An isoleucine on a strand of the target, a DUF1203 domain-containing protein, lay at the centre of this binding site, where both a strand and a helix of a 66-residue minibinder reached it. All structures and binding outcomes described here were computed, not measured.

Target sequence: MSYVIAGIDPAPFRQFYGLSEQALAAEQVVRMTADDDSGFPCRVTLEDAAPGETLLLLNHEHLPDPGPYRARHAIFVREGAETPALYIDEIPEQLATRLLSVRAFDRYAMMTNADVVEGSALEPMIGTMFGDPAVAFLHIHYARRGCFAACVDRG

Starting binder: MKLSPEELEEEAKEIAKHLGKRRVRFPDGSVIENITVEDLKAIASPGSPSPKFARLKRVFLRLKRR

Structure prediction before any mutation:
Amino acid sequence: MSYVIAGIDPAPFRQFYGLSEQALAAEQVVRMTADDDSGFPCRVTLEDAAPGETLLLLNHEHLPDPGPYRARHAIFVREGAETPALYIDEIPEQLATRLLSVRAFDRYAMMTNADVVEGSALEPMIGTMFGDPAVAFLHIHYARRGCFAACVDRG
Amino acid sequence: MKLSPEELEEEAKEIAKHLGKRRVRFPDGSVIENITVEDLKAIASPGSPSPKFARLKRVFLRLKRR
């Protein structure tokens, strides 16, 4: 089965890298320092930040397509992240270790299916959802807080 | 065989243009960051099929449409 899981483009977030706390607050961005190795998942690198690394908490429009499913949510981006990840036929460890909401969309960005799965079972769930030829892409959210995690495309 | 040296060069240039800004992780555990034309040519095998190159081409075409 063929799929790709991509981190988001850091370009819109570069403007925040290195700003003072006051400047960040003016943009409604919060800088945080990771205090464990599992609670701070970066959406650019698709890795968890290590303790001591800084992240920016910001509101990102992860589904900008016009329509009733247009959506934005808070996400973490590791401060200074420049190189988005691309996983080919492999599940990032960051996703494999979490409870996930998996949402399937057609080419008009209408949601056609959804389910909740342990990350260790994400790969067969991708296969199931892409078994419907109408499904164009999937969005993965962390089930507990509901934040956007990654987009899965057919590969 | 599959591609002429000229066709491979052209395809590798297009793939590198779009994938070169990413950290690409393959199922075999290998990682290529900022993939180049040279990397793509090394992956391609002129004397035999290169599933990894064919896969990268498909991924590039998918991401290009997005």

That isoleucine was Ile88. The binder's first strand paired with the target backbone at Pro84, Leu86 and Ile88, while its third helix lay across the target's Val4, Leu86 and Ile88 and approached Arg154. Each trial was compared with the reference, the best design up to that point.

## Trial 1: R22Y+V59A

The binder's loop residue Arg22 rested on target Leu86, and Val59, in its third helix, touched target Val4 and Ile88. Following R22Y+V59A, the complex showed improved predicted binding, and this variant became the reference. Tyr22 covered target Pro84 as well as Leu86, Ala59 only grazed its former partners, and binder Phe60 reached Leu86, although several contacts elsewhere were lost. The ring may have suited this nonpolar patch, but the trial could not separate the swaps.

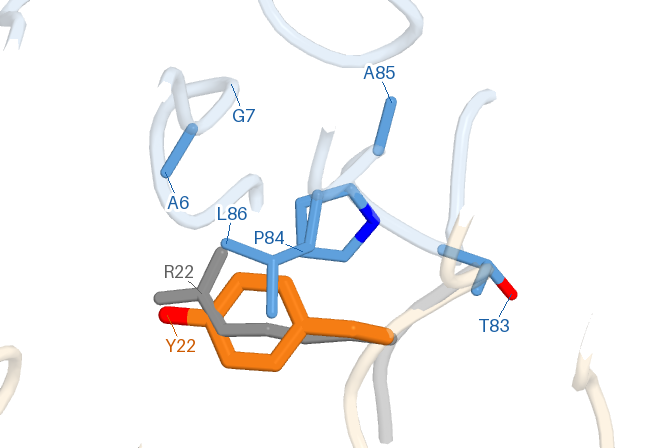
R22Y is shown with the old side chain in gray, the new one in orange, and target residues including Pro84 and Leu86 in blue. Throughout, dashed lines are the polar contacts of just the one model drawn; the discussion ignores those that don't recur across predictions.

## Trial 2: Y22A

This swap removed the binder ring that lay against target Pro84 and Leu86. Predicted binding by the Y22A variant trailed that of the reference, so tyrosine stayed. Ala22 scarcely reached the patch, and binder Pro27 and Phe60 lost their contacts with the target. A methyl group was probably too small to cover this surface.

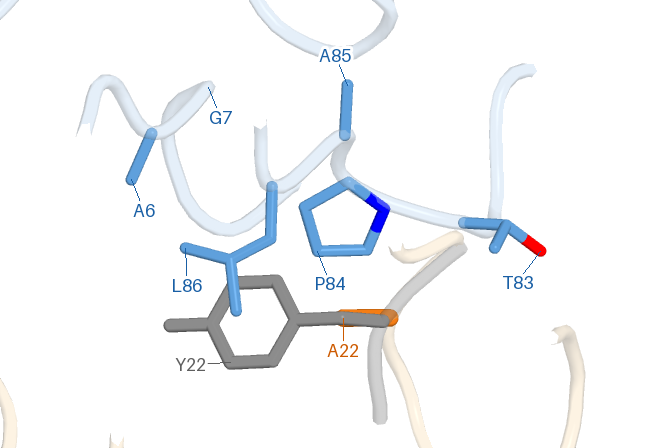
Y22A is shown beside target Thr83, Pro84 and Leu86.

## Trial 3: R58T

Arg58, in the binder's third helix, hydrogen-bonded to target Ser2 and the backbone of Gly155. When R58T was introduced, the modelled complex was about as tight as before, and the swap was set aside. Thr58 lost those bonds and only brushed Gly155, which suggested that these polar links to the target's chain ends contributed little.

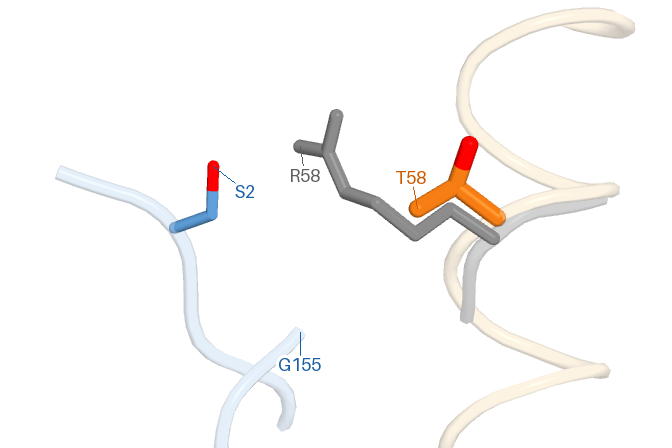
R58T is shown with target Ser2 and Gly155.

## Trial 4: K21E+Y22S

In the binder loop, Lys21 lightly touched target Thr83 and Pro84, while Tyr22 lay on Pro84 and Leu86. With K21E+Y22S introduced, binding was predicted to weaken greatly, and the pair was dropped. The binder could not be placed reliably on the target, leaving no new contacts to interpret. Losing the ring probably contributed, given Y22A, but the share due to the charge reversal was unknown.

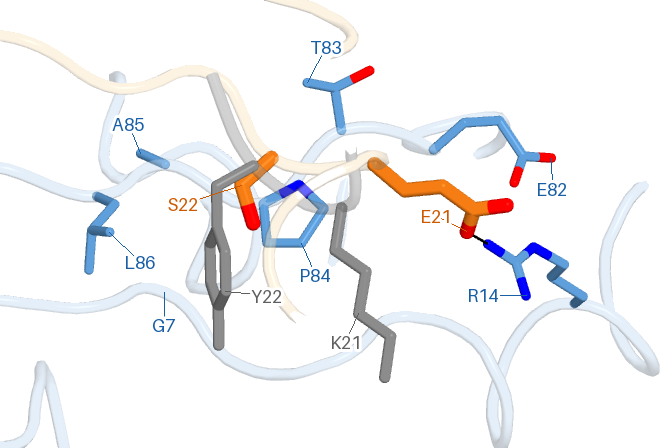
K21E+Y22S is shown near target Glu82, Thr83, Pro84 and Leu86.

## Trial 5: F26H

Phe26, in the binder's first strand, sat against target Ile88. With F26H included, the binder was expected to underperform the reference by a wide margin, so phenylalanine remained. No trustworthy bound arrangement emerged. The more polar histidine may have been a poor partner for isoleucine, or it may have unsettled the binder's own fold.

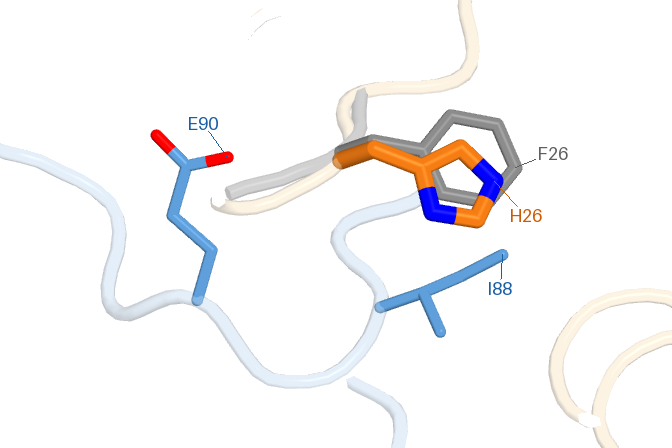
F26H is shown with target Ile88 and Glu90.

## Trial 6: R62A

Arg62, in the binder's third helix, lay against target Arg154 and Gly155. The model estimated that R62A boosted binding greatly, and the variant became the reference. Ala62 kept the Gly155 contact, binder Ala59 settled onto target Ile88, and binder Glu33 hydrogen-bonded to target Thr83. Removing a bulky, positive side chain from beside another arginine probably eased both crowding and repulsion.

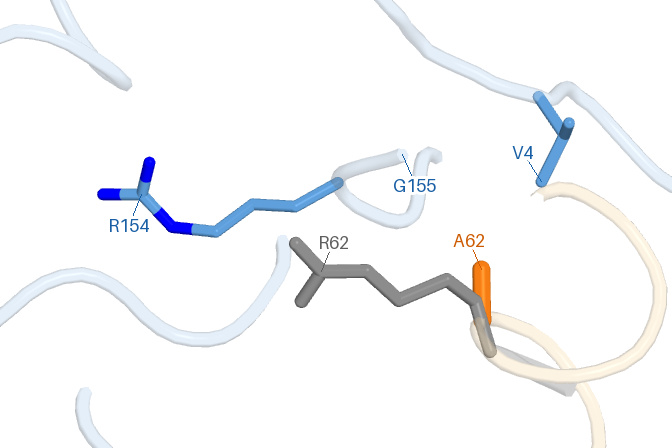
R62A is shown beside target Val4, Arg154 and Gly155.

## Trial 7: R23H+L63N

The binder's strand residue Arg23 made backbone hydrogen bonds with target Pro84 and Leu86, and its helix residue Leu63 contacted target Val4 and Leu86. Following R23H+L63N, the complex showed severely impaired predicted binding, and neither swap was kept. His23 preserved the backbone pairing and touched target Thr83, which binder Glu33 released, while Asn63 hardly reached Leu86. Placing an amide at a hydrophobic patch was a plausible cause, although neither swap was tested alone.

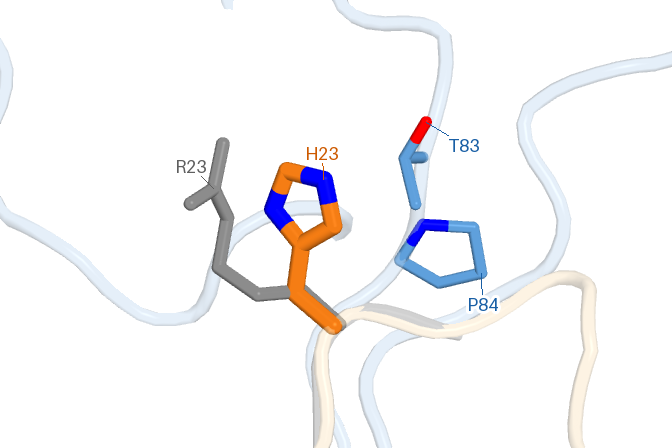
R23H is shown with target Thr83 and Pro84.

## Trial 8: P46S

Pro46, in the binder's second helix, had no lasting contact with the target. Computed binding by the P46S variant surpassed that of the reference, which it replaced. Ser46 made no steady contact either, and binder Arg55 and Ala62 lost some of theirs. The contacts did not explain the gain, though an effect on the binder's own shape was possible.

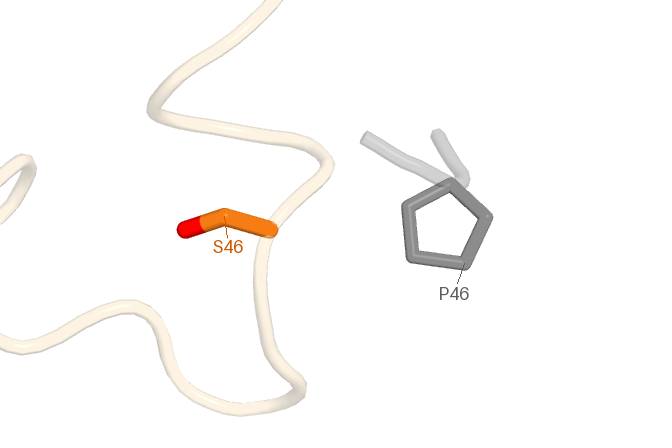
P46S is shown with the old binder laid onto the new pose and no target residue near enough to draw.

## Trial 9: A62E

Binder Ala62 now only skimmed target Val4, Arg154 and Gly155. When A62E was introduced, the modelled complex was weaker, so alanine stayed. Glu62 pressed against Arg154 and Gly155 without forming a salt bridge. Binder Ala59 left target Ile88, and binder Arg65 lost its hydrogen bond to the Arg154 backbone. Added bulk seemed to cost more than an opposite charge could repay.

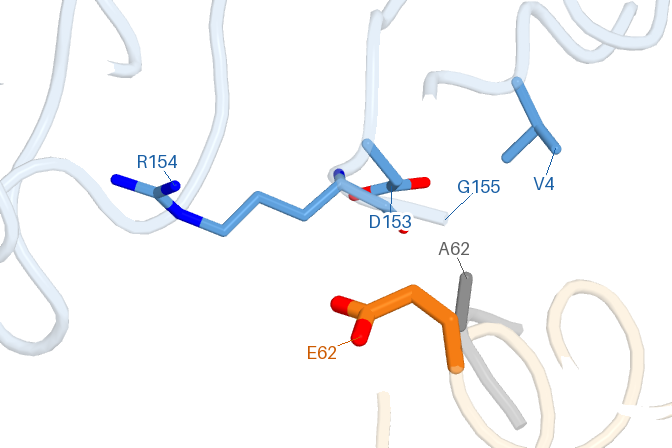
A62E is shown among target Val4, Asp153, Arg154 and Gly155.

## Trial 10: R58E

Binder Arg58 hydrogen-bonded to target Ser2 and leaned on Gly155. With R58E introduced, binding was predicted to stay about the same, and the reference stood. Glu58 made only glancing contact, while binder Arg55 picked up interactions with target Ser2, Tyr3 and Gly155. Together with R58T, this suggested that position 58 tolerated changes in both length and charge.

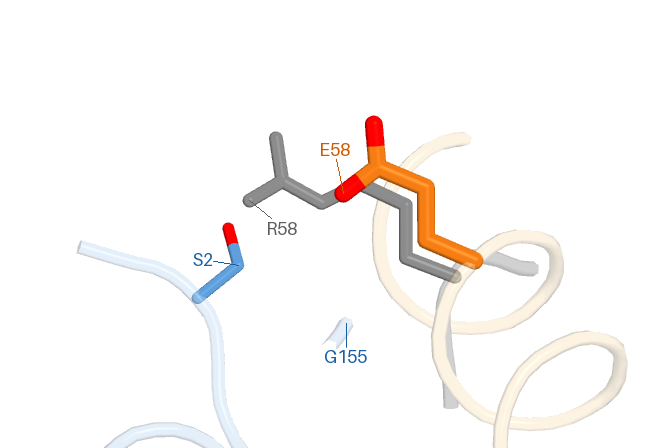
R58E is shown beside target Ser2 and Gly155.

## Trial 11: K2R

Lys2, in the binder's opening loop, had no persistent partner on the target. With K2R included, the binder was expected to track the reference closely, and the swap was not adopted. Arg2 found no partner either, so exchanging one positive side chain for another presumably left the interface undisturbed.

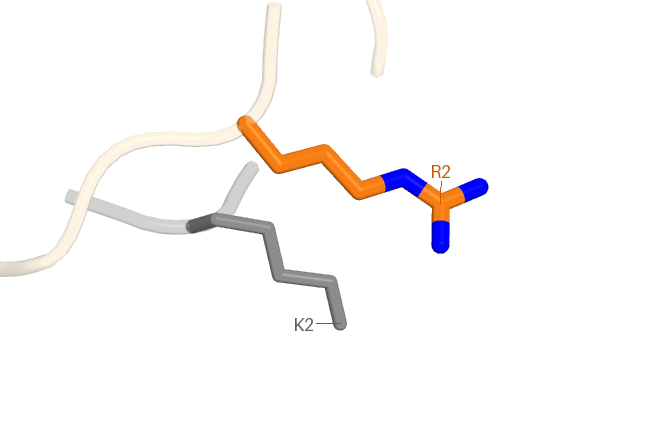
K2R is shown with no target residue close enough to draw.

## Trial 12: R25I

Arg25, in the binder's first strand, paired with the backbone of target Leu86 and Ile88. It also formed a salt bridge with target Glu47 and both touched and hydrogen-bonded to Tyr87. The model estimated that R25I left binding essentially unchanged, and arginine was retained. Ile25 kept the backbone pairing and the packing against Tyr87, while new contacts included a salt bridge from binder Lys21 to target Asp9. Isoleucine suits strands, and the lost polar links were apparently dispensable or offset.

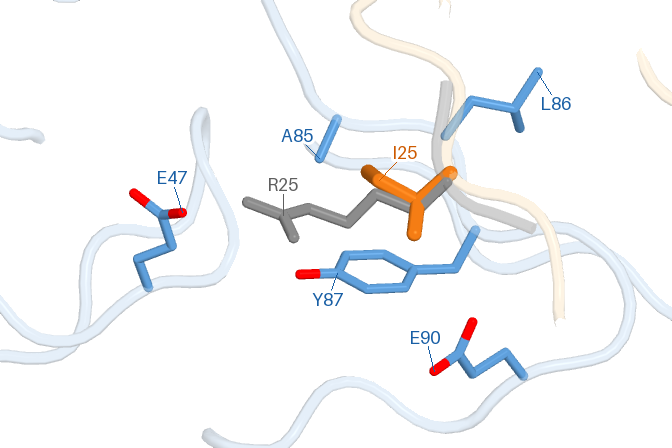
R25I is shown with target Glu47, Leu86, Tyr87 and Glu90.

## Trial 13: A62R

This swap returned arginine to binder position 62, where alanine lightly touched target Val4, Arg154 and Gly155. Following A62R, the complex showed greatly impaired predicted binding, and the swap was rejected. Arg62 lay against Arg154 and hydrogen-bonded to its backbone, but binder Ala59 and Arg65 lost the same contacts as with glutamate. Both long side chains probably disturbed the seating of the helix, and repulsion from Arg154 could explain why arginine fared worse.

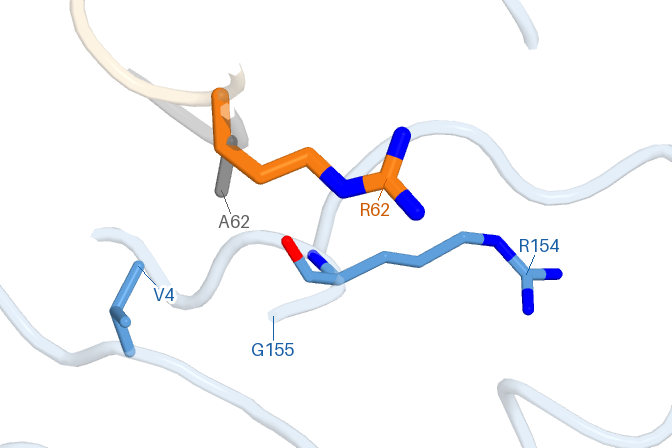
A62R is shown near target Val4, Arg154 and Gly155.

## Trial 14: Y22L

Binder Tyr22 rested on target Pro84 and Leu86. Predicted binding by the Y22L variant fell behind that of the reference, which was kept. Leu22 touched the same residues, so the contacts alone did not explain the drop. Taken with Y22A, it suggested that a broad, flat ring fitted better than an aliphatic group, though the hydroxyl might also have mattered.

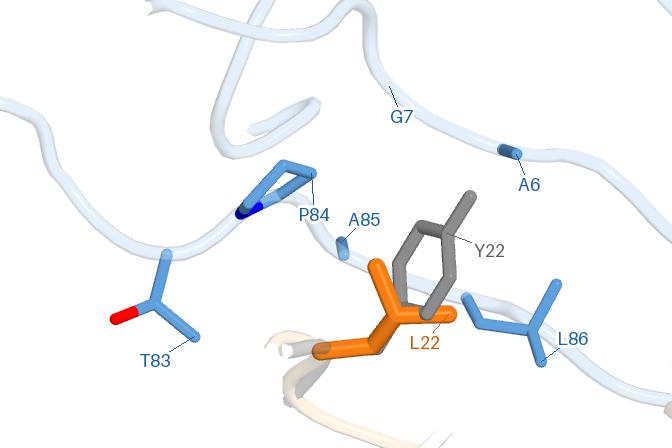
Y22L is shown beside target Pro84, Ala85 and Leu86.

## Trial 15: Y22H+R55E

Binder Tyr22 covered target Pro84 and Leu86, while Arg55, in the binder's third helix, touched target Ile88 and formed a salt bridge with Asp89. When Y22H+R55E was introduced, the modelled complex was weaker, and both swaps were discarded. His22 kept tyrosine's partners, and Glu55 still touched Ile88 but lost Asp89. Repulsion between the acids or the more polar ring could have been responsible.

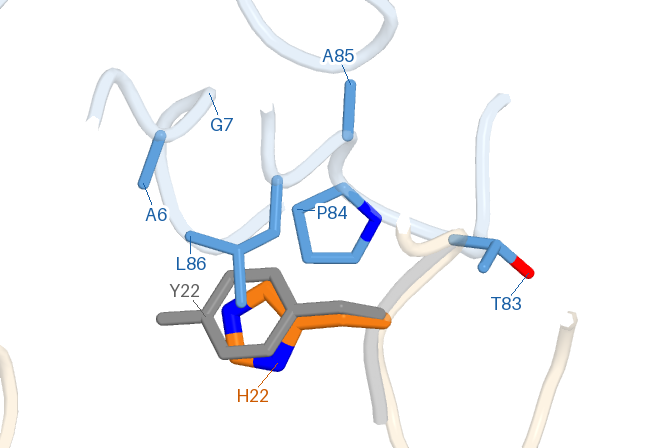
Y22H is shown with target Thr83, Pro84 and Leu86.

## Trial 16: S48H

Ser48 sat in a binder loop without steady target contact. With S48H introduced, binding was predicted to remain much the same, and the reference did not change. His48 also stayed clear of the target, which probably explained why its extra bulk mattered little.

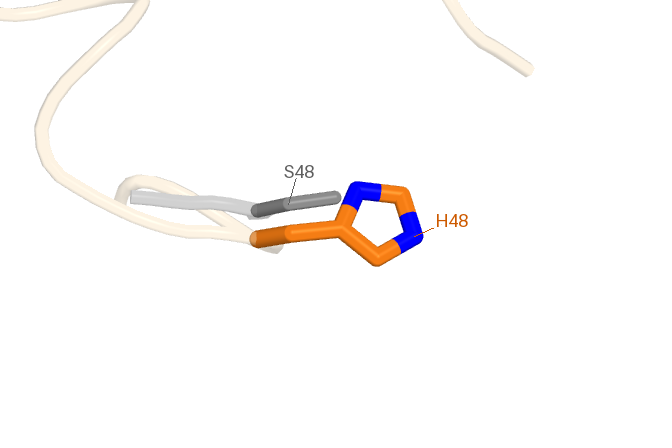
S48H is shown with no target residue within drawing range.

## Trial 17: A59E

Ala59, in the binder's third helix, nestled against target Ile88. With A59E included, the binder was expected to fall far short of the reference, so alanine remained. Glu59 contacted target Val4 instead, binder Leu63 came off target Leu86, and binder Arg58 and Arg65 lost hydrogen bonds. A larger, charged group on this hydrophobic surface was probably costly to bury and may have displaced the helix.

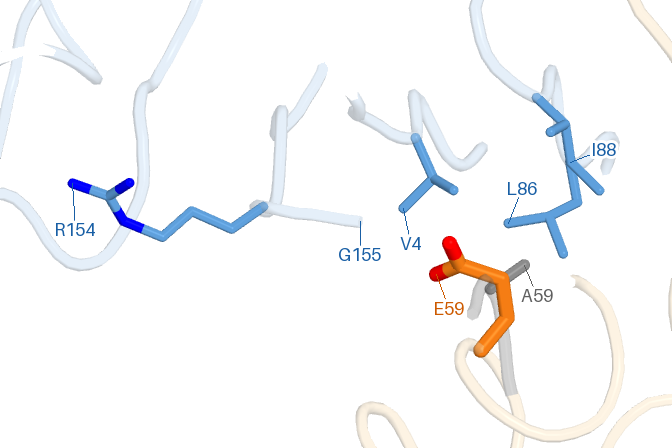
A59E is shown among target Val4, Leu86 and Ile88.

## Trial 18: E33V

Glu33, in the binder's second strand, touched and hydrogen-bonded to target Thr83. The model estimated that E33V made no appreciable difference to binding, and it was not carried forward. Val33 only grazed Thr83, while binder Lys21 formed a salt bridge with target Asp9 and binder Tyr22 reached target Ala6. The lost bond was probably minor or balanced by these gains.

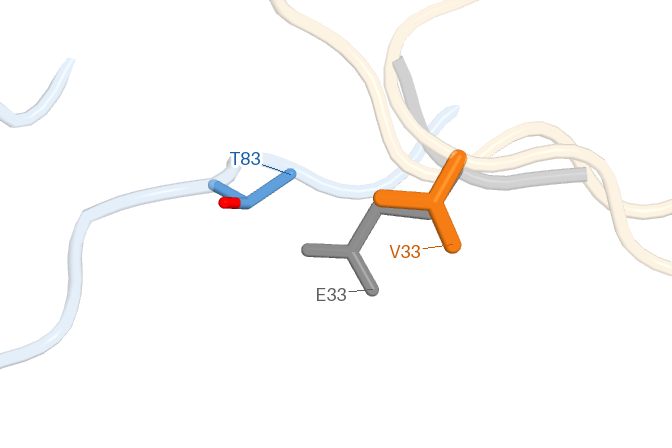
E33V is shown beside target Thr83.

## What the predictions favored

The best design carried R22Y+P46S+V59A+R62A. Its predicted binding was far better than that of the starting binder, and its interface was modelled with confidence.

Final binder: MKLSPEELEEEAKEIAKHLGKYRVRFPDGSVIENITVEDLKAIASSGSPSPKFARLKRAFLALKRR

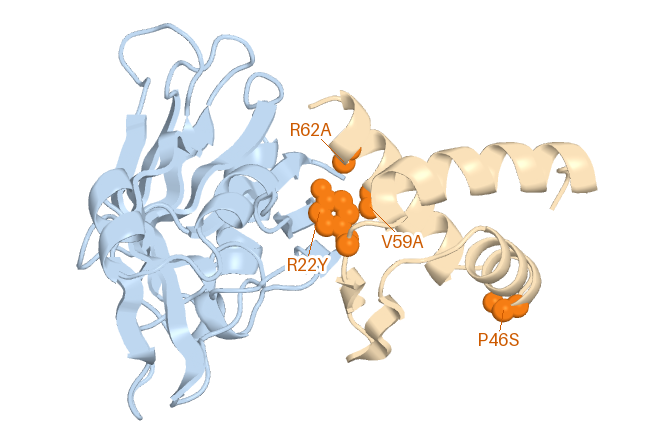
The whole final complex is shown with the target in pale blue, the binder in pale orange, and side chains that differ from the start as orange spheres.

The predictions favored a binder that paired its backbone at positions 23 and 25 with the target strand and surrounded target Leu86 and Ile88 with nonpolar surface. On the binder, that meant tyrosine rather than alanine or leucine at 22, phenylalanine rather than histidine at 26, and small alanines at 59 and 62. Leu63 and the salt-bridging Arg55 also looked worth keeping, although each was changed only alongside another swap. Serine was preferred to proline at 46, for reasons the contacts did not reveal.

Binder positions 2, 25, 33, 48 and 58 tolerated the swaps tried, even where side-chain hydrogen bonds or a salt bridge were lost. The changes to avoid, according to the predictions, were polar or charged replacements for the nonpolar residues facing the target's hydrophobic patch, and long side chains at binder position 62, especially a positive one beside target Arg154.